# Designing a helical minibinder for a YdhG-like protein

Our target is a YdhG-like domain-containing protein from the Terrabacteria group, and our sequence may cover just one domain of it.

Target: MATSNIDDYIAAQAESLQPVLQKIRQTIRAAAPDATEKISYGMPTFWQGTNLIHFAAFKNHIGIYPGGRAPAVFADRLKNYKTSKGTIQLPFDQPIDYQLISDIVVWRLAQQTTGGYSA

The site combines strands, which carry Met43, His54, Ala56, Tyr65 and Thr87, with loops, which supply Tyr41, Asn51, Phe58 and Lys85. Facing it is a minibinder of 73 residues.

Starting design: NDERIVALFQQLVANGEGFTIAQLRRILRAIERLRRRVRRRGRRRDRRALAELSQLIDQAEIIITYKEQQEEQ

Backbone model:
């Protein structure tokens, strides 16, 4: 069952996760007020000239996907999280660090140039 | 040529749900090699192209990681 928007994506998740996912969504929207919501690769996505950030729910964590340089730039704040290139795992056994998400989005916007070479 | 590789990668990333992790890793390596060639040329006019290649690399890595995490569940 494919979702076409973030509302439908969140509604399809376990009820216990829906408030957290809505708060992540609201946090990103507040940090990037001109961004457009969409679904890319099956994931909630915020777009502003390029894909700015994705997030997704997994059984035991939230995946945050801000791109390849964010884990290096934020390394000191990510010491206790699993990370890889362009990805950060926020486990459910700790409170979600919404300020970290906001700071990453602000950083991504500051880097932003004209994106959108889609063809 | 470089433009054809970028166009192919953009098409494949847009349809990434249909590609295996192995296929995506092959494409990722090709784009990384292209970015190294373009960067080595050192032309100021290539700055936009380098930014685009970096964005494509980031997107491919995101798709691969998402697929890996789905398989681990």
């Amino acid at each position: 069952m494919a979702t076409s928007n973030i509302d439908d994506y969140i509604a399809a998740q376990a009820e216990s996760l829906q408030p957290v996912l809505q708060k992540i969504r609201q946090t990103i929207r507040a940090a990037a007020p001109d961004a457009t919501e969409k679904i890319s690769y099956g994931m909630p996505t915020f777009w502003q000239g390029t894909n700015l950030i994705h997030f997704a729910a997994f059984k035991n964590h939230i995946g945050i996907y801000p791109g390849g340089r964010a884990p290096a730039v934020f390394a000191d704040r990510l010491k206790n999280y699993k990370t890889s290139k362009g990805t950060i795992q926020l486990p459910f056994d700790q409170p979600i660090d919404y300020q970290l998400i906001s700071d990453i989005v602000v950083w991504r916007l500051a880097q932003q140039t004209t994106g959108g070479y889609s063809a | 040529n470089d433009e054809r590789i970028v166009a192919l990668f953009q098409q494949l990333v847009a349809n990434g749900e249909g590609f295996t992790i192995a296929q995506l890793r092959r494409i990722l390596r090709a784009i990384e090699r292209l970015r190294r060639r373009v960067r080595r040329r050192g032309r100021r006019r290539d700055r936009r192209a380098l930014a685009e290649l970096s964005q494509l690399i980031d997107q491919a890595e995101i798709i691969i990681t998402y697929k890996e995490q789905q398989e681990e569940q």

The binder makes contact mostly through helix 3, while helix 1 reaches the target's Tyr41. Each round changes the best design so far, which we call the current lead, and is compared with it. All structures and outcomes here come from calculation, and none from experiment.

## Along helix 3

Round 1 tries R48K+Y66M+Q73N, and the result is predicted to bind far worse. On helix 3, the binder's Tyr66 lies against target residues Met43, Ala56 and Phe58. Methionine keeps Met43 and reaches the target's Tyr41, but lets go of the other two. In the binder's tail, Asn73 loses both the contact with target Phe58 and the hydrogen bond to the backbone of target Lys59. Position 48 has no lasting contact either way. The missing ring may matter, but we cannot separate the three changes.

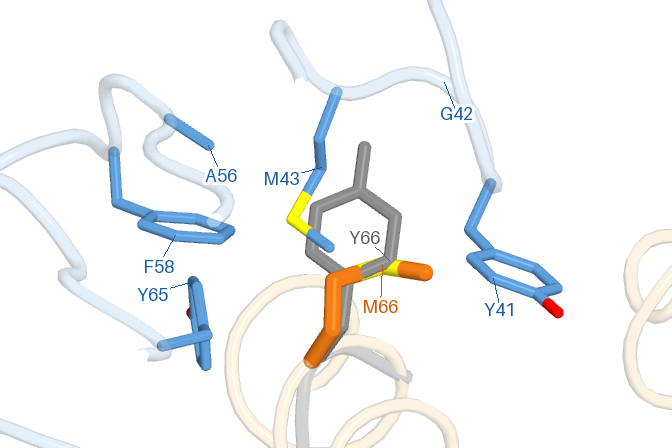
Y66M is shown near target Tyr41, Met43, Ala56 and Phe58, with the old side chain gray, the new one orange and the target's residues blue. Only one of the repeated predictions is pictured each time, with dashes for its possible hydrogen bonds; the discussion ignores those that don't recur across predictions.

In round 2, Q59R+I62R is strongly disfavored by the calculation. In the current lead, binder Gln59 hydrogen-bonds to target Tyr41 and Asn51, and binder Ile62 rests on target His54 and Tyr65. Two long, positive side chains may be hard to fit there, though the variant cannot be placed reliably enough to check.

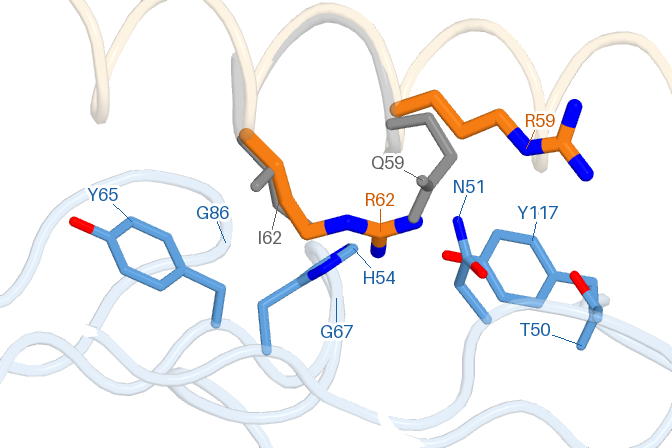
Q59R+I62R appears beside target Asn51, His54 and Tyr65.

Round 3, Q55T, leaves predicted binding about the same. Glutamine and threonine both only graze the target's Thr50, so there seems little to gain or lose. We keep the starting design.

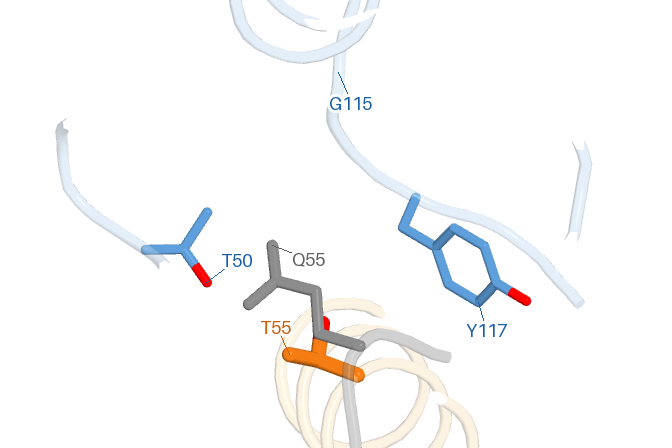
Q55T is drawn with target Thr50, Gly115 and Tyr117.

With Q59E, round 4 gives a design predicted to bind better. Glutamate keeps the hydrogen bonds to target Tyr41 and Asn51, settles against both residues, and adds a bond to target His54. It is nearly the size of glutamine, but ends in a charged group with two accepting oxygens, which plausibly suits this cluster of donors. Glu59 joins the current lead.

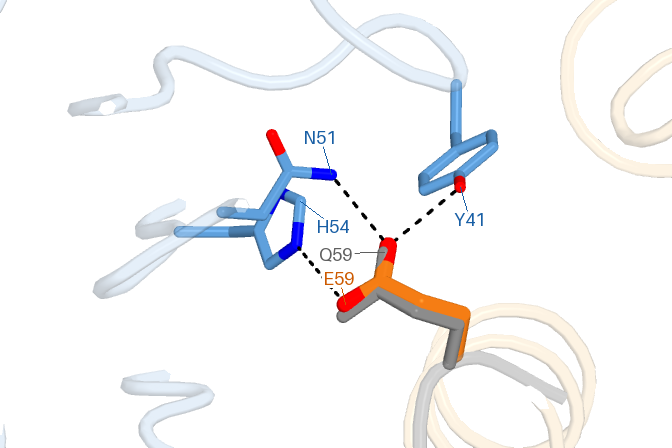
Q59E is shown with target Tyr41, Asn51 and His54.

Round 5 brings S54L, and the calculation is essentially indifferent. Serine brushes the target's Ala119, whereas leucine leans on its Tyr117. That new contact with the target's tail brings no clear benefit, so Ser54 stays.

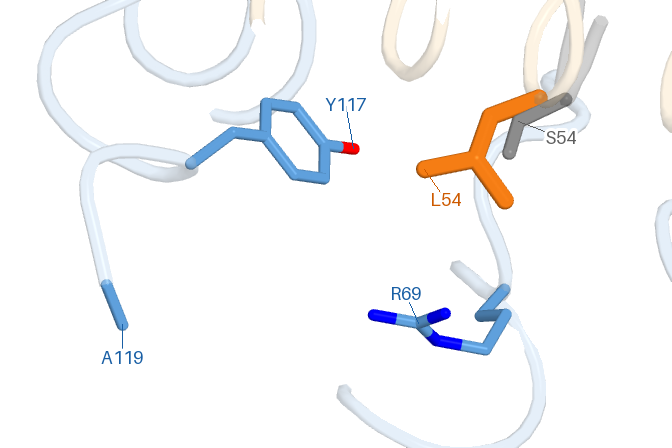
S54L appears with target Arg69, Tyr117 and Ala119.

Round 6, I63V+Q69E, is favored by the calculation. Valine preserves isoleucine's contact with target Tyr41. Near the end of helix 3, Glu69 keeps glutamine's contact with target Phe58 and its hydrogen bond to target Tyr65. It also bonds to the target's Gln89 and fits against both bonding partners. The visible gains are at position 69, but neither change is tested alone, and both go forward.

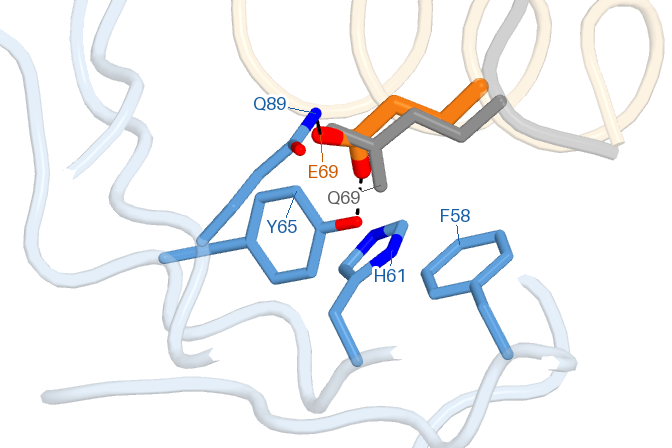
Q69E is drawn among target Phe58, His61, Tyr65 and Gln89.

## The middle of the site and its polar borders

Round 7 combines A14I+I62T+Y66E and is predicted to bind worse. In the current lead, binder Tyr66 spans target Met43, Ala56, Phe58 and Tyr65, while glutamate reaches only Met43. Binder Thr62 retains target His54 and Tyr65 but loses Gly67, and position 14, on helix 1, still hardly meets the target. New salt bridges from binder Asp58 and Glu61 to target Arg69 apparently cannot make up for the lost packing.

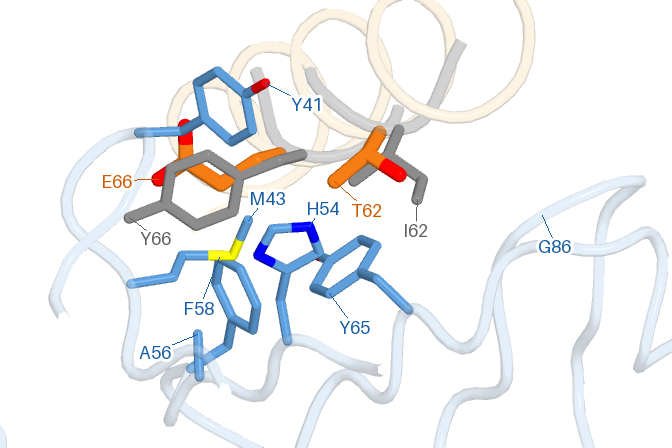
I62T+Y66E is shown with target Met43, His54, Ala56, Phe58 and Tyr65.

The calculation heavily disfavors round 8, E17H+E59L+Q73L. Binder Leu59 still touches target Tyr41, but a hydrocarbon side chain cannot hydrogen-bond to it, or to target Asn51 and His54. On helix 1, His17 makes only glancing contact with Tyr41, where glutamate lies against it. In the tail, Leu73 touches target Phe58 and Lys59 without the backbone bond. The lost hydrogen bonds are a likely cost.

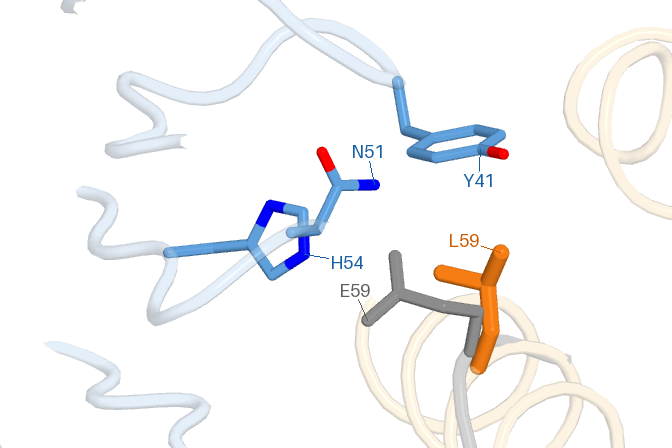
E59L appears beside target Tyr41, Asn51 and His54.

In round 9, Q55I is predicted to bind worse. In the current lead, binder Gln55 now hydrogen-bonds to target Thr50, which isoleucine merely skims. Binder Glu69 also loses its packing against target Tyr65. Why is threonine tolerated in round 3? Perhaps because that earlier design has no bond here to lose.

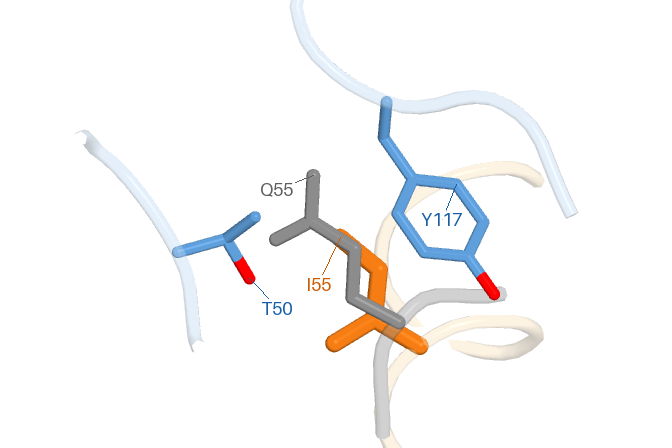
Q55I is drawn with target Thr50 and Tyr117.

Round 10 makes E59Y+Y66S, and predicted binding is much worse. A bulky ring replaces the carboxylate that bonds to target Tyr41, Asn51 and His54, and a small serine replaces the ring lying between target Met43 and Phe58. No trustworthy bound arrangement emerges, so disruption of those patches remains an inference.

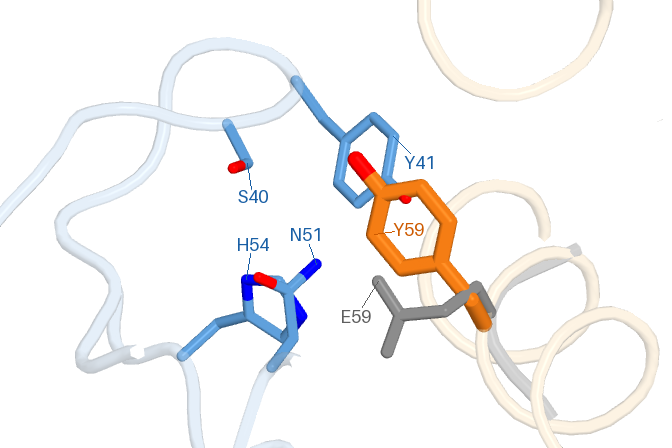
E59Y, with the variant laid onto the earlier design's pose, is shown near target Tyr41, Asn51 and His54.

E59D+E69W, in round 11, is also predicted to bind far worse. Aspartate keeps the charge but is one carbon shorter, and it loses the hydrogen bonds, scarcely reaching target Tyr41. Tryptophan spreads over target Phe58, His61, Gly63, Tyr65, Thr87 and Gln89, yet gives up the bonds to Tyr65 and Gln89. Binder Tyr66 also loses target Ala56. Broader contact seems a poor trade for well-placed polar groups.

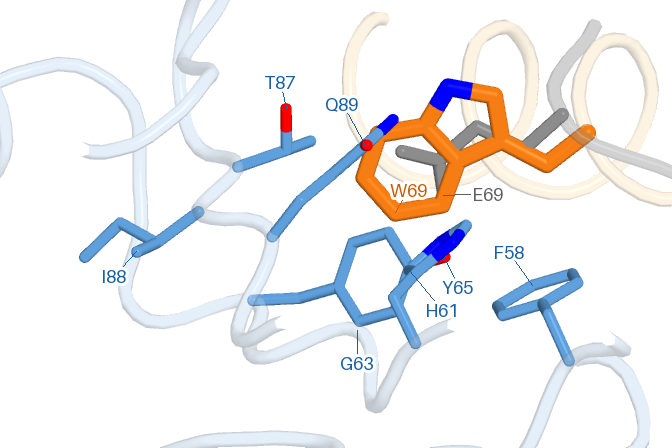
E69W appears among target Phe58, His61, Tyr65, Thr87 and Gln89.

## Helix 1 and the target's Tyr41 loop

Round 12 tests E17Y, which the calculation disfavors. Binder Glu17 lies against target Tyr41. You might expect two aromatic rings to stack, but the new tyrosine finds no stable contact with the target.

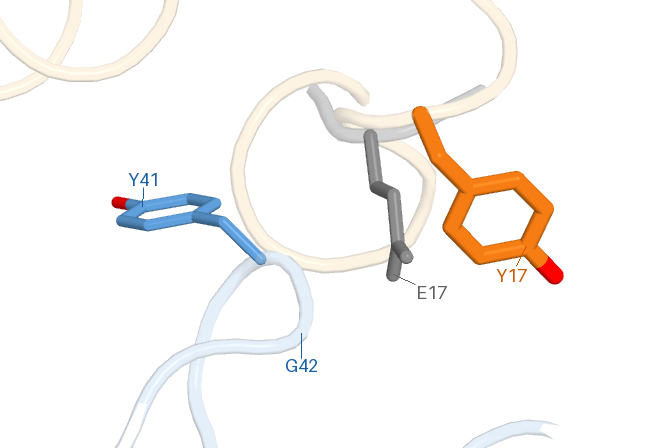
E17Y is shown near target Tyr41 and Gly42.

Round 13, E17Y+Q55S+I62W, is predicted to bind far worse. The replaced residues respectively touch target Tyr41, bond to Thr50, and nestle against His54, Tyr65 and Gly67. The variant's placement is too uncertain to give new contacts. Since the drop exceeds that of E17Y alone, the helix 3 changes probably contribute, perhaps because tryptophan is too large for position 62.

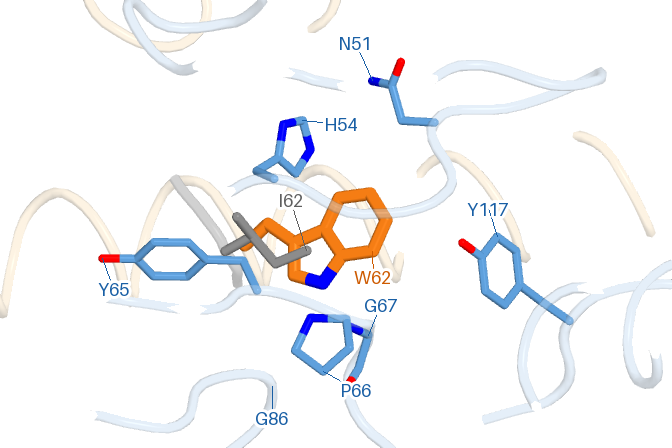
I62W is drawn with target His54, Tyr65, Gly67 and Gly86.

For round 14 we have V13A, and the prediction is worse binding. Curiously, alanine sits against target Tyr41, which valine only brushes. However, binder Glu17 loses its own contact with that ring, so the smaller side chain may shift how helix 1 sits.

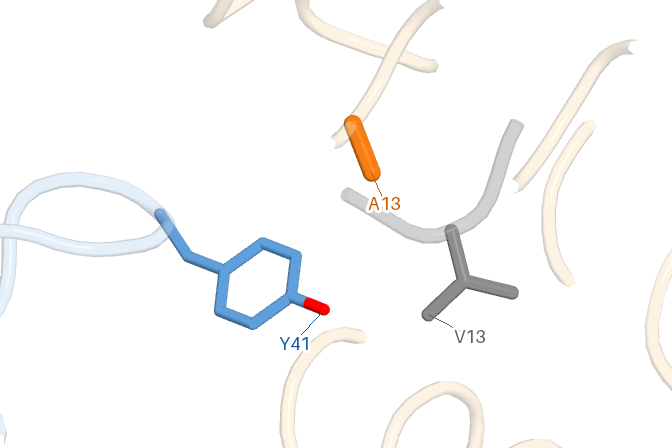
V13A is shown beside target Tyr41, with the old binder laid onto the new pose.

Round 15, E17S+R48N+Y66R, is strongly disfavored by the calculation. Binder Ser17 lets go of target Tyr41, and position 48 still has no regular partner. Binder Arg66 bonds to the backbone of target Tyr41 and touches Gly42, Met43 and Phe58, but abandons Ala56 and Tyr65. A flexible, charged chain may cover this patch less well than a ring, though the loss at position 17 could share the blame.

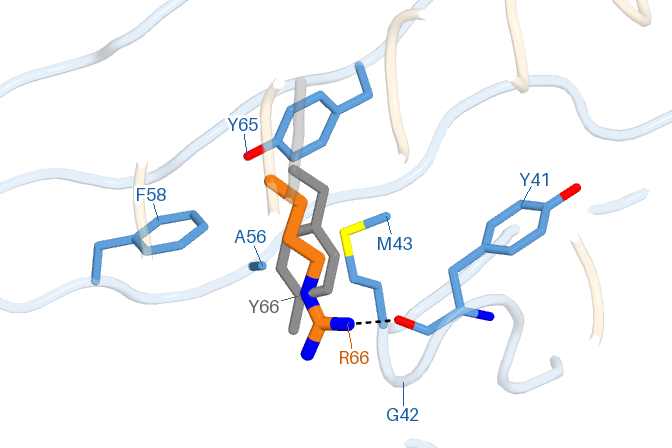
Y66R appears with target Tyr41, Gly42, Met43, Ala56, Phe58 and Tyr65.

## The target's loops around Gly68 and Ser84

Round 16 introduces E52R+D58S+T65S, and this design is predicted to bind better. All three changes lie on helix 3. Ser58 hydrogen-bonds to the backbone of target Gly68, which aspartate only grazes in the current lead. Ser65 keeps threonine's contact with target Thr87, adds Gly86 and bonds to Ser84. Position 52 has no persistent contact before or after.

Elsewhere, binder Glu61 switches its salt bridge from target Lys85 to Arg69, binder Ile62 reaches target Gly86, and binder Glu69 bonds to target His61. Small hydroxyl side chains may let the helix fit these loops more closely, but no single change can take the credit. We keep all three.

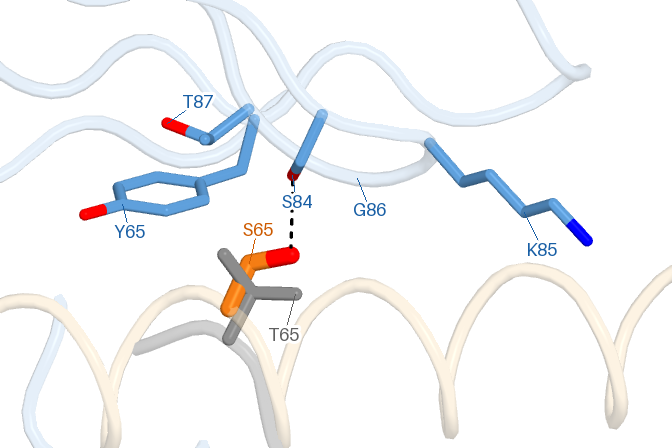
The binder's T65S is drawn with target Tyr65, Ser84, Lys85, Gly86 and Thr87.

## The whole interface

The best design overall carries E52R+D58S+Q59E+I63V+T65S+Q69E. It is predicted to bind far better than the start, and its interface is modelled with confidence.

Final design: NDERIVALFQQLVANGEGFTIAQLRRILRAIERLRRRVRRRGRRRDRRALARLSQLISEAEIVISYKEEQEEQ

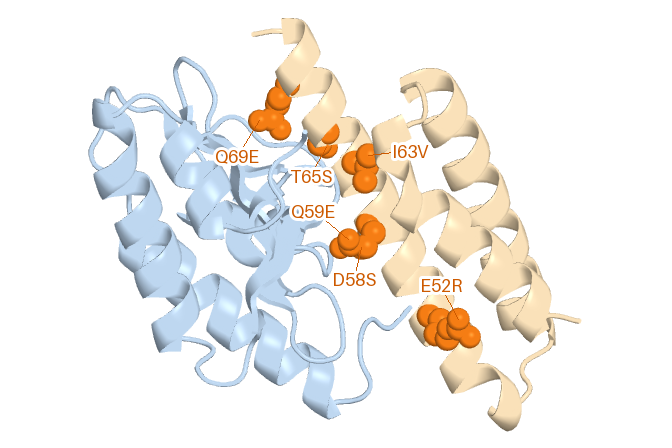
The whole final complex shows the target in pale blue and the binder in pale orange, with side chains that differ from the start as orange spheres.

So what does this target want? The predictions favor a helix with a nonpolar middle and a glutamate on either side. The clearest case is binder Glu59, which improves the prediction on its own and bonds to target Tyr41, Asn51 and His54. Binder Glu69, favored as part of a pair, ends up bonding to target His61, Tyr65 and Thr87. Between them, the calculation prefers a medium-sized hydrophobic side chain at 62, against target His54 and Tyr65, and an aromatic ring at 66, across target Met43, Ala56 and Phe58. Every variant replacing Ile62 or Tyr66 is disfavored, although each carries other changes too.

Around that core, the favored binder has small hydrogen-bonding serines at 58 and 65, and Val63 and Glu17 against target Tyr41. Its Glu61 and Glu72 form salt bridges with target Arg69 and Lys82, though neither is tested directly. Single changes also support keeping the binder's Val13, Glu17 and Gln55.

The predictions argue against shortening Glu59 or removing its carboxylate, crowding position 62, and giving up the ring at 66. They show no reward for extra hydrophobic bulk in these rounds, least of all where it displaces a hydrogen bond.